A binder for this site on a bacterial acyl-CoA hydrolase faces a mixed chemical problem. Nonpolar patches lie among charged side chains and exposed backbone, so covering them means displacing water from polar groups that then need new partners. The binder here is a nanobody. Its structures and binding outcomes are computed, not measured, and may be mistaken.

Target sequence: MDQQSSDQAGQSASSKPLQVESKYVRETRCFKTSRVFPTDVNNHNTLFGGKLMSYIDDIASITASKLCRVDTVTASTDSVDFLYPINPTDSVTLESFVTWTGRSSMEIFVKVIREDLKTGEKRIAATAFLTFVAIGEDNHKVQVPTVIPETEEEKKLHETAPSRAAMRRQRREESKEFADYLTTEYPWE

Starting nanobody: DVQLVESGGGLVQPGGSLRLSCAASGFILDIGAMGWFRQAPGKEREFIGGIDVRVDITYYAVSVKGRFTISRDNSKNTLYLQMNSLRPEDTAVYYCAASRRNIGVDDDDNDYWGQGTLVTVSS

The predicted pose of the binder on its target:
């Protein structure tokens, strides 16, 4: 955290003068719709969780870039909840947006909606929270804009984000301790 | 610069209540968010809750939600923490923090810190 930056110059009078750049959550929103192909399903004829996780990370990275306009890295996949199976007769639509920011970090929520292409019935099939970090040209963390929620869904996700961030900090510290006693030696060596 | 001074700490019995105050002075227009943290002996500093002063959104950690209430008196530039139903686990030094941005949960994410006020909950 050696670099402070402000992307915001000349912020307009549409609200109040801001010393720190802000964006509306809607400015970070991304959608992706995909079909489910036979090569992407498991033995139970449902979309592989690993494939879905790949879709989730991909769209989240685009959302992160829309917020900060610099390179980002995935810091963690904080949670992925698989709520409803996705079948070959379905399409999947992912919706991604930033819920909260730290200094250089972004919490991103992804909502996965499956639609039965024969009936039009929709269900939330998965949800995810991911953390991305903005990285400058010399691989240093850079400051990101804050986000302003507008809809009730956005406000609820924003309101609860500091608690999730505190839990992530605790998990990160525990993971560091855990990693210190792990071995890189294989059992056959 | 912004200075933060906490007050209102003390000794209280389990089940009791206490109200902490954090008076902000200096370049207070620089503040986008304010919040409360606590640090129990031998533990890391823990986020309790905060307020975004620009859009008036309040935040609470799960551990204190429903028991603690954050409020702000704009005319006095003072942040309050009303603590009810106190437990021995709430014993800690309580810190006020302020940020030019969102209230951060990491130490590095906040720009200004008070010196802390001790709260002891014991029978």
């Amino acid at each position: 955290m050696d670099q402070q930056s402000s992307d915001q110059a000349g912020q307009s009078a549409s609200s109040k003068p801001l010393q720190v750049e802000s964006k509306y959550v809607r400015e970070t929103r991304c959608f992706k719709t995909s079909r489910v192909f036979p090569t992407d399903v498991n033995n139970h004829n449902t979309l592989f969780g690993g494939k879905l996780m790949s879709y989730i990370d991909d769209i989240a990275s685009i959302t992160a870039s829309k917020l900060c306009r610099v390179d980002t890295v995935t810091a963690s996949t904080d949670s992925v909840d698989f709520l409803y199976p996705i079948n070959p007769t379905d399409s999947v639509t992912l919706e991604s947006f930033v819920t909260w920011t730290g200094r250089s970090s972004m919490e991103i929520f992804v909502k996965v909606i499956r639609e039965d292409l024969k009936t039009g019935e929709k269900r939330i099939a998965a949800t995810a929270f991911l953390t991305f970090v903005a990285i400058g040209e010399d691989n240093h963390k850079v400051q990101v804009p804050t986000v302003i929620p507008e809809t009730e869904e956005e406000k609820k996700l924003h309101e609860t984000a500091p608690s999730r961030a505190a839990m992530r900090r605790q998990r990160r510290e525990e993971s560091k301790e855990f990693a210190d006693y792990l071995t890189t030696e294989y059992p056959w060596e | 610069d912004v200075q933060l001074v906490e007050s209102g700490g003390g000794l209280v019995q389990p089940g009791g209540s206490l109200r902490l105050s954090c008076a902000a002075s200096g370049f207070i227009l620089d503040i986008g968010a304010m919040g409360w943290f606590r640090q129990a002996p031998g533990k890391e500093r823990e986020f309790i809750g905060g307020i975004d002063v620009r859009v008036d959104i309040t935040y609470y950690a799960v551990s204190v939600k429903g028991r603690f209430t954050i409020s702000r008196d704009n005319s006095k530039n003072t942040l309050y923490l009303q603590m009810n139903s106190l437990r021995p686990e709430d014993t800690a030094v309580y810190y006020c923090a302020a940020s030019r941005r969102n209230i951060g949960v990491d130490d590095d994410d906040n720009d200004y810190w008070g010196q802390g006020t001790l709260v002891t909950v014991s029978s």

Numbering runs sequentially along each chain, with no antibody scheme. Every edit is to the nanobody, and each mutant is compared with the parent sequence, the best design up to that point.

R100T+N102D alters the CDR3 loop, where R100 grazes target V20, and N102 lies against target W100 and T146 while hydrogen-bonding to T101. The pair is likely very detrimental to binding. No reliable pose emerges. Aspartate lacks the amide's hydrogen-bond donor, a plausible cause, though either edit could be responsible.

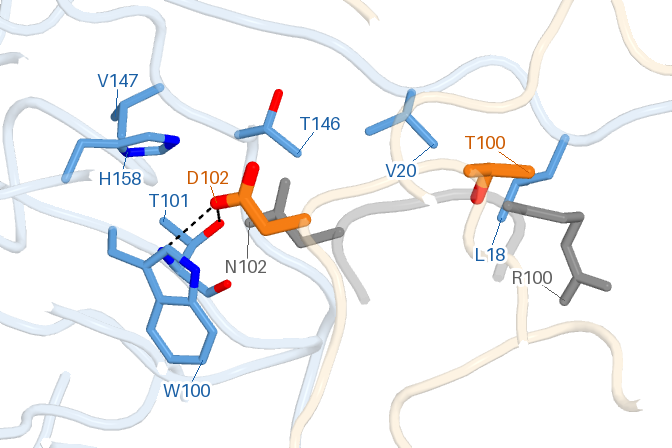
R100T+N102D near target V20, W100, T101 and T146, with old side chains gray, new ones orange and target residues blue. Dashes in these pictures mark polar contacts in a single prediction; only those that persist from model to model count as bonds in the text.

N102V changes that asparagine alone. Carrying it, the nanobody is probably a weaker binder than the parent sequence. Valine still meets target T146 but loses W100 and the bonds to T101, suggesting that similar size cannot replace a polar group.

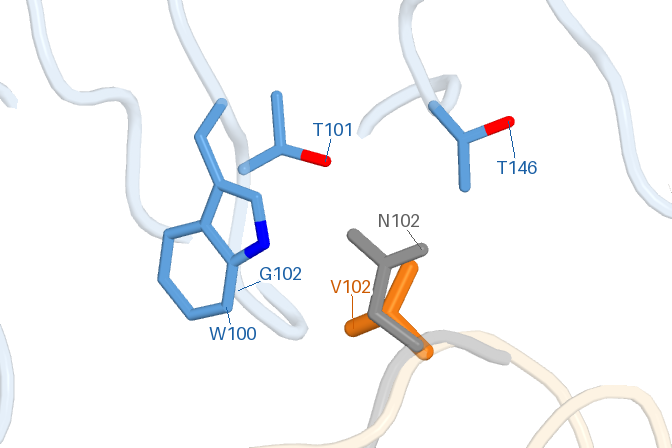
N102V beside target W100, T101, G102 and T146.

D30H replaces a CDR1 residue with no lasting target contact. Introduce it and the prediction is no real shift in binding, so the parent stays. Histidine also finds no partner, and the loss of a backbone hydrogen bond from binder D109 to target R103 appears tolerable.

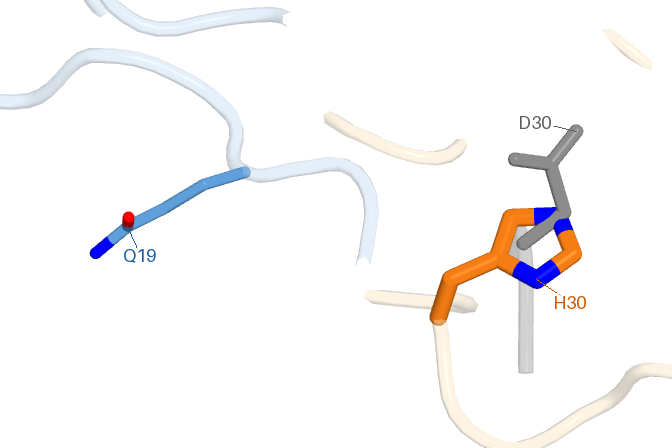
D30H near target Q19.

D30S+R101Y also alters R101, which rests on target V20, Q143 and T146 and bonds to the backbone of G102 and V144. Predicted binding holds, and the pair is not kept. In a shifted pose, Y101 covers the same side chains plus target R103 and bonds to Q143. These gains may offset losses, including binder D106's salt bridge.

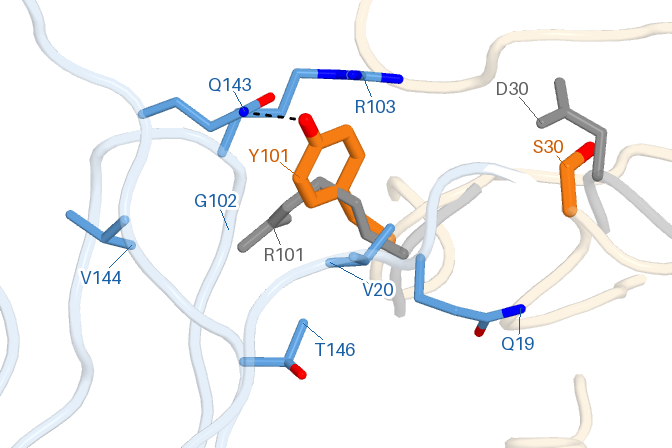
D30S+R101Y with target Q19, V20, R103, Q143 and T146.

D106L removes the carboxylate that pairs with target R169. Computationally, this mutant binds far less favorably than the parent sequence, with no dependable pose. Leucine may crowd the arginine without compensating its charge; losing the bridge alone seems insufficient, given the preceding mutant.

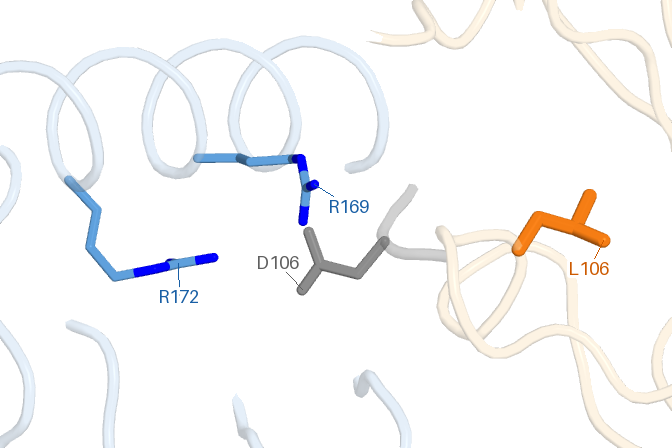
D106L laid onto the parent's pose, near target R169 and R172.

V55I enlarges a CDR2 residue that has no steady hold on the target. The modelled grip tightens greatly, and this mutant becomes the parent sequence. I55 reaches target I148, and the added nonpolar burial probably outweighs a hydrogen bond lost between binder N102 and target T101.

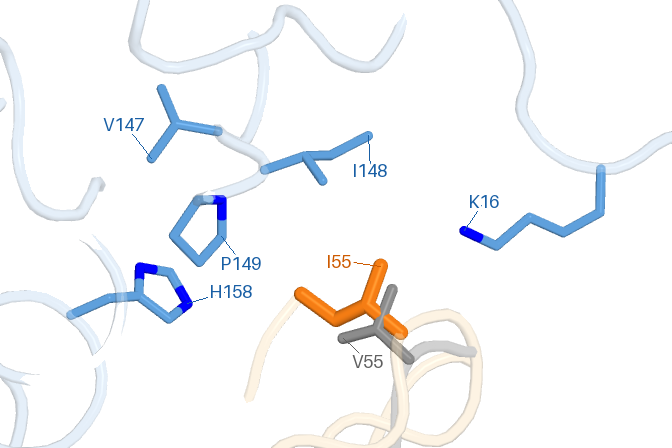
V55I beside target V147, I148 and P149.

L29R+D109E changes L29, which has no steady partner, and D109, whose backbone bonds to target R103. The pair is likely beneficial for binding and is carried forward. R29 remains free, while E109 lies along target R103 and bonds to its backbone. Glutamate's longer reach may explain the gain, although neither edit is tested alone.

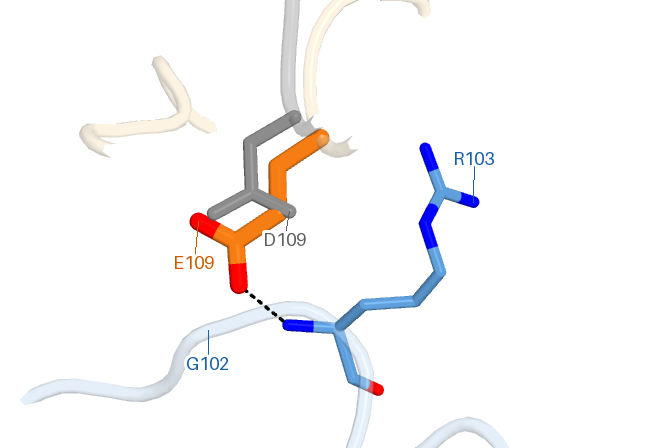
D109E beside target G102 and R103.

Y59N+V105I alters two residues facing the target's helical surface. Y59 bonds to target H158 and covers H158, E159 and P162; V105 touches target W100, P162, A165 and A166. With both edits, the nanobody is probably a weaker binder. N59 retains only target P162, I105 shifts its contacts toward target R169, and binder I55 and I57 lose packing. The pair seems to unsettle CDR2.

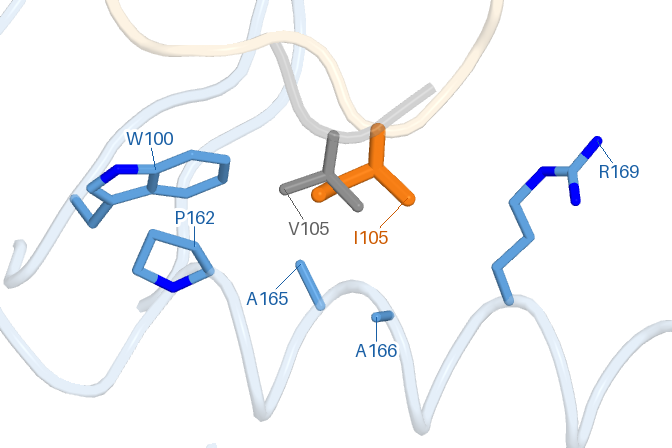
V105I among target W100, P162, A165, A166 and R169.

I55V+I103S trims I55, which meets target I148, and I103, which brushes target W100. What follows is a steep decline in predicted binding, and no trustworthy pose. Undoing the favorable isoleucine at 55 probably contributes; the serine's share is unknown.

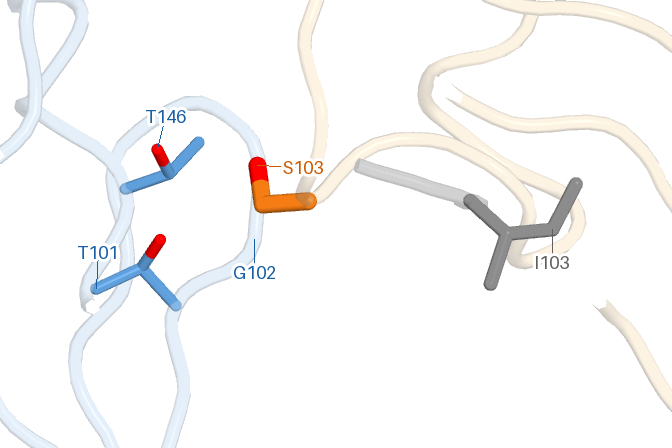
I103S laid onto the parent's pose, near target T101, G102 and T146.

G32Y+N102R enlarges G32, which lacks a steady contact, and N102, which touches target T146 and bonds to the T101 backbone. Here predicted binding worsens. Y32 finds no partner. R102 bonds to the backbone of target T101 and G102, but binder R101 loses its hold on target V20, G102 and T146. The adjacent arginines may compete for space.

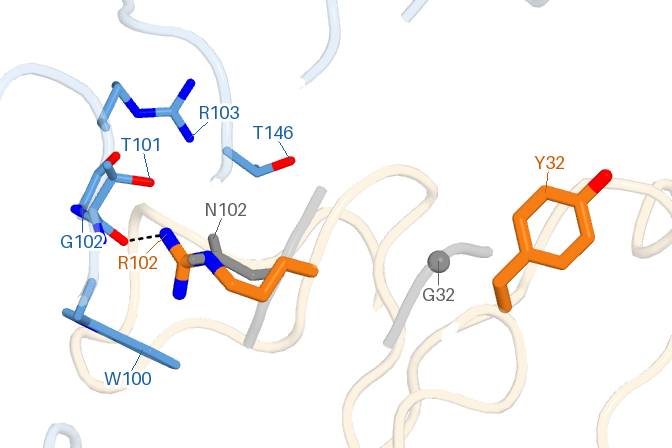
G32Y+N102R with target W100, T101, G102 and T146.

D30S+N102D changes the same asparagine along with D30, now just grazing target L18. In the computation, this mutant binds much less favorably than the parent sequence and has no settled pose. Both mutants containing N102D fare badly, suggesting that a carboxylate is unwelcome by the target's T101 backbone, though neither isolates it.

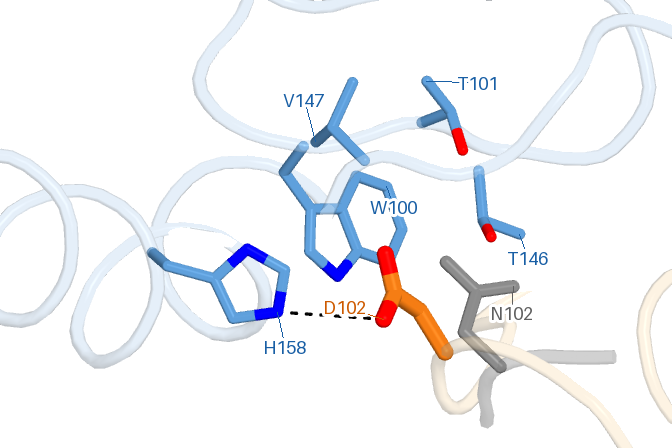
N102D near target W100, T101 and T146.

V53F+T58Y places aromatic rings in CDR2, where V53 has no regular contact and T58 skims target E159. The predicted grip tightens, and both edits join the parent sequence. Neither ring adds a contact, but binder R54 gains a hydrogen bond to target T146. The benefit may be indirect, through the loop's shape.

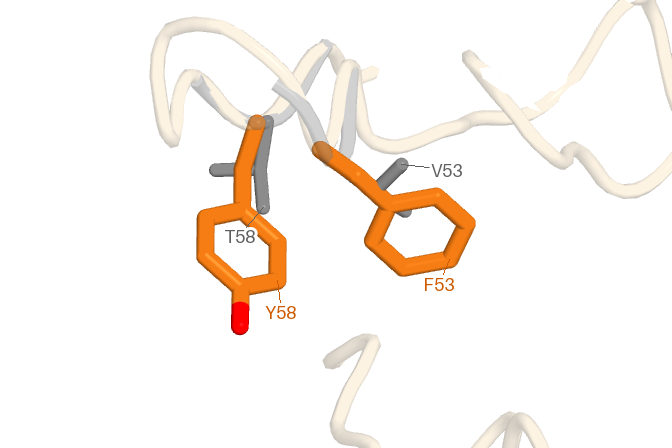
V53F+T58Y, with no target residue close enough to draw.

R29S+R101Y removes two arginines: R29, without a steady partner, and R101, bonded to the backbone of target G102 and V144. The pair is likely detrimental to binding. Y101 bonds to target Q143 instead and leaves T146, while binder R54 and I103 also lose contacts. Tyrosine may fit this parent's interface less well, though R29S could contribute.

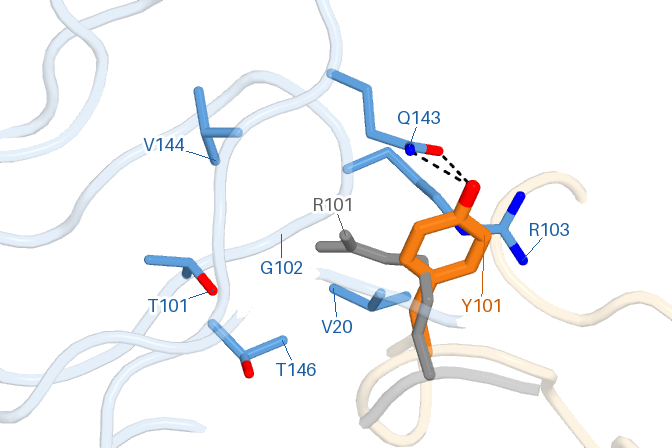
R101Y among target V20, G102, R103, Q143 and V144.

R101E+D107E reverses that same arginine's charge and lengthens D107, which makes no consistent contact. So edited, the nanobody is probably a far weaker binder. The pose shifts, and E101 forms a salt bridge with target R103 and a hydrogen bond to Q143, while E107 stays free. The new pairing apparently cannot repay the lost packing and backbone bonds, for which glutamate has no side-chain donor.

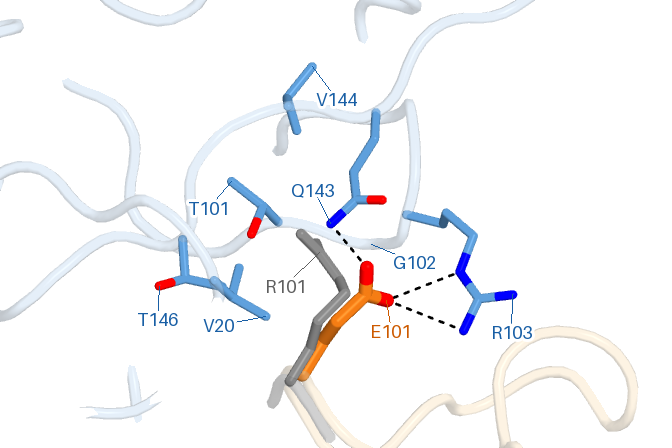
R101E among target V20, G102, R103, Q143 and V144.

I57M replaces a side chain nestled against target P149, H158 and E159. The expected result is no shift in binding, and the parent stays. Methionine keeps those contacts and adds target K155, so either nonpolar chain seems to serve.

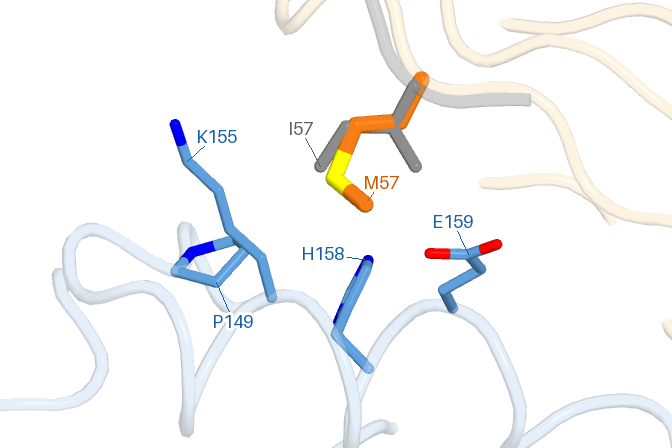
I57M beside target P149, K155, H158 and E159.

D30S+R101Y returns on the current parent, where D30 is unengaged and R101 still bonds to the backbone of target G102 and V144. This time predicted binding worsens. Y101 keeps both bonds and adds one to target T101, so the contacts do not explain the decline. Edits that are neutral in one background can evidently carry a cost in another.

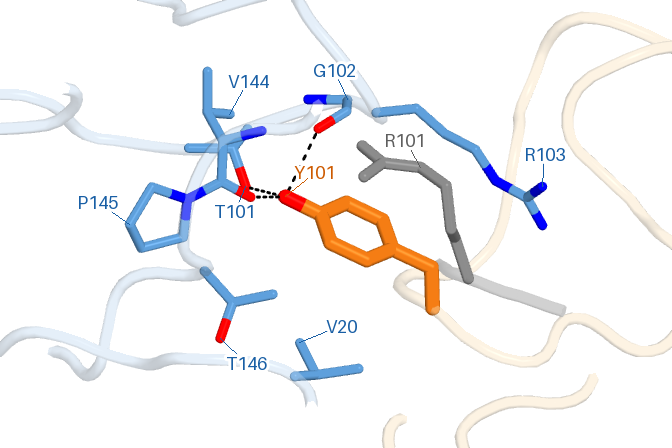
R101Y among target V20, T101, G102, R103 and V144.

The best design carries L29R+V53F+V55I+T58Y+D109E. Its modelled pose is confident, and it is predicted to bind far better than the starting nanobody.

Final sequence: DVQLVESGGGLVQPGGSLRLSCAASGFIRDIGAMGWFRQAPGKEREFIGGIDFRIDIYYYAVSVKGRFTISRDNSKNTLYLQMNSLRPEDTAVYYCAASRRNIGVDDDENDYWGQGTLVTVSS

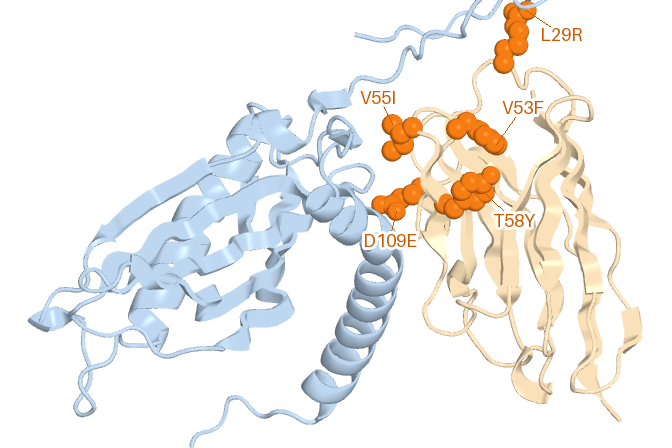
The whole final complex, target pale blue and binder pale orange, with side chains that differ from the start as orange spheres.

The predictions favor a binder that divides the work between nonpolar packing and well-placed polar groups. In CDR2, that means isoleucine at 55 to reach target I148, isoleucine or methionine at 57 against target P149, and tyrosine at 59 across target H158 and P162. Aromatic residues at 53 and 58 are favored as a pair.

In CDR3, they favor arginine at 101 for the backbone of target G102 and V144, and a compact, neutral hydrogen-bond donor, asparagine, at 102 for target T101. Valine at 105 covers the target's helical patch around A165, aspartate at 106 meets target R169, and glutamate at 109, introduced with arginine at 29, engages target R103.

The predictions disfavor valine at 102 and leucine at 106. On the less certain evidence of paired edits, they also argue against acids at 101 or 102, tyrosine at 101 in the best design, arginine at 102, and smaller side chains at 55 or 59. Added contacts alone are a poor guide to predicted binding at this site.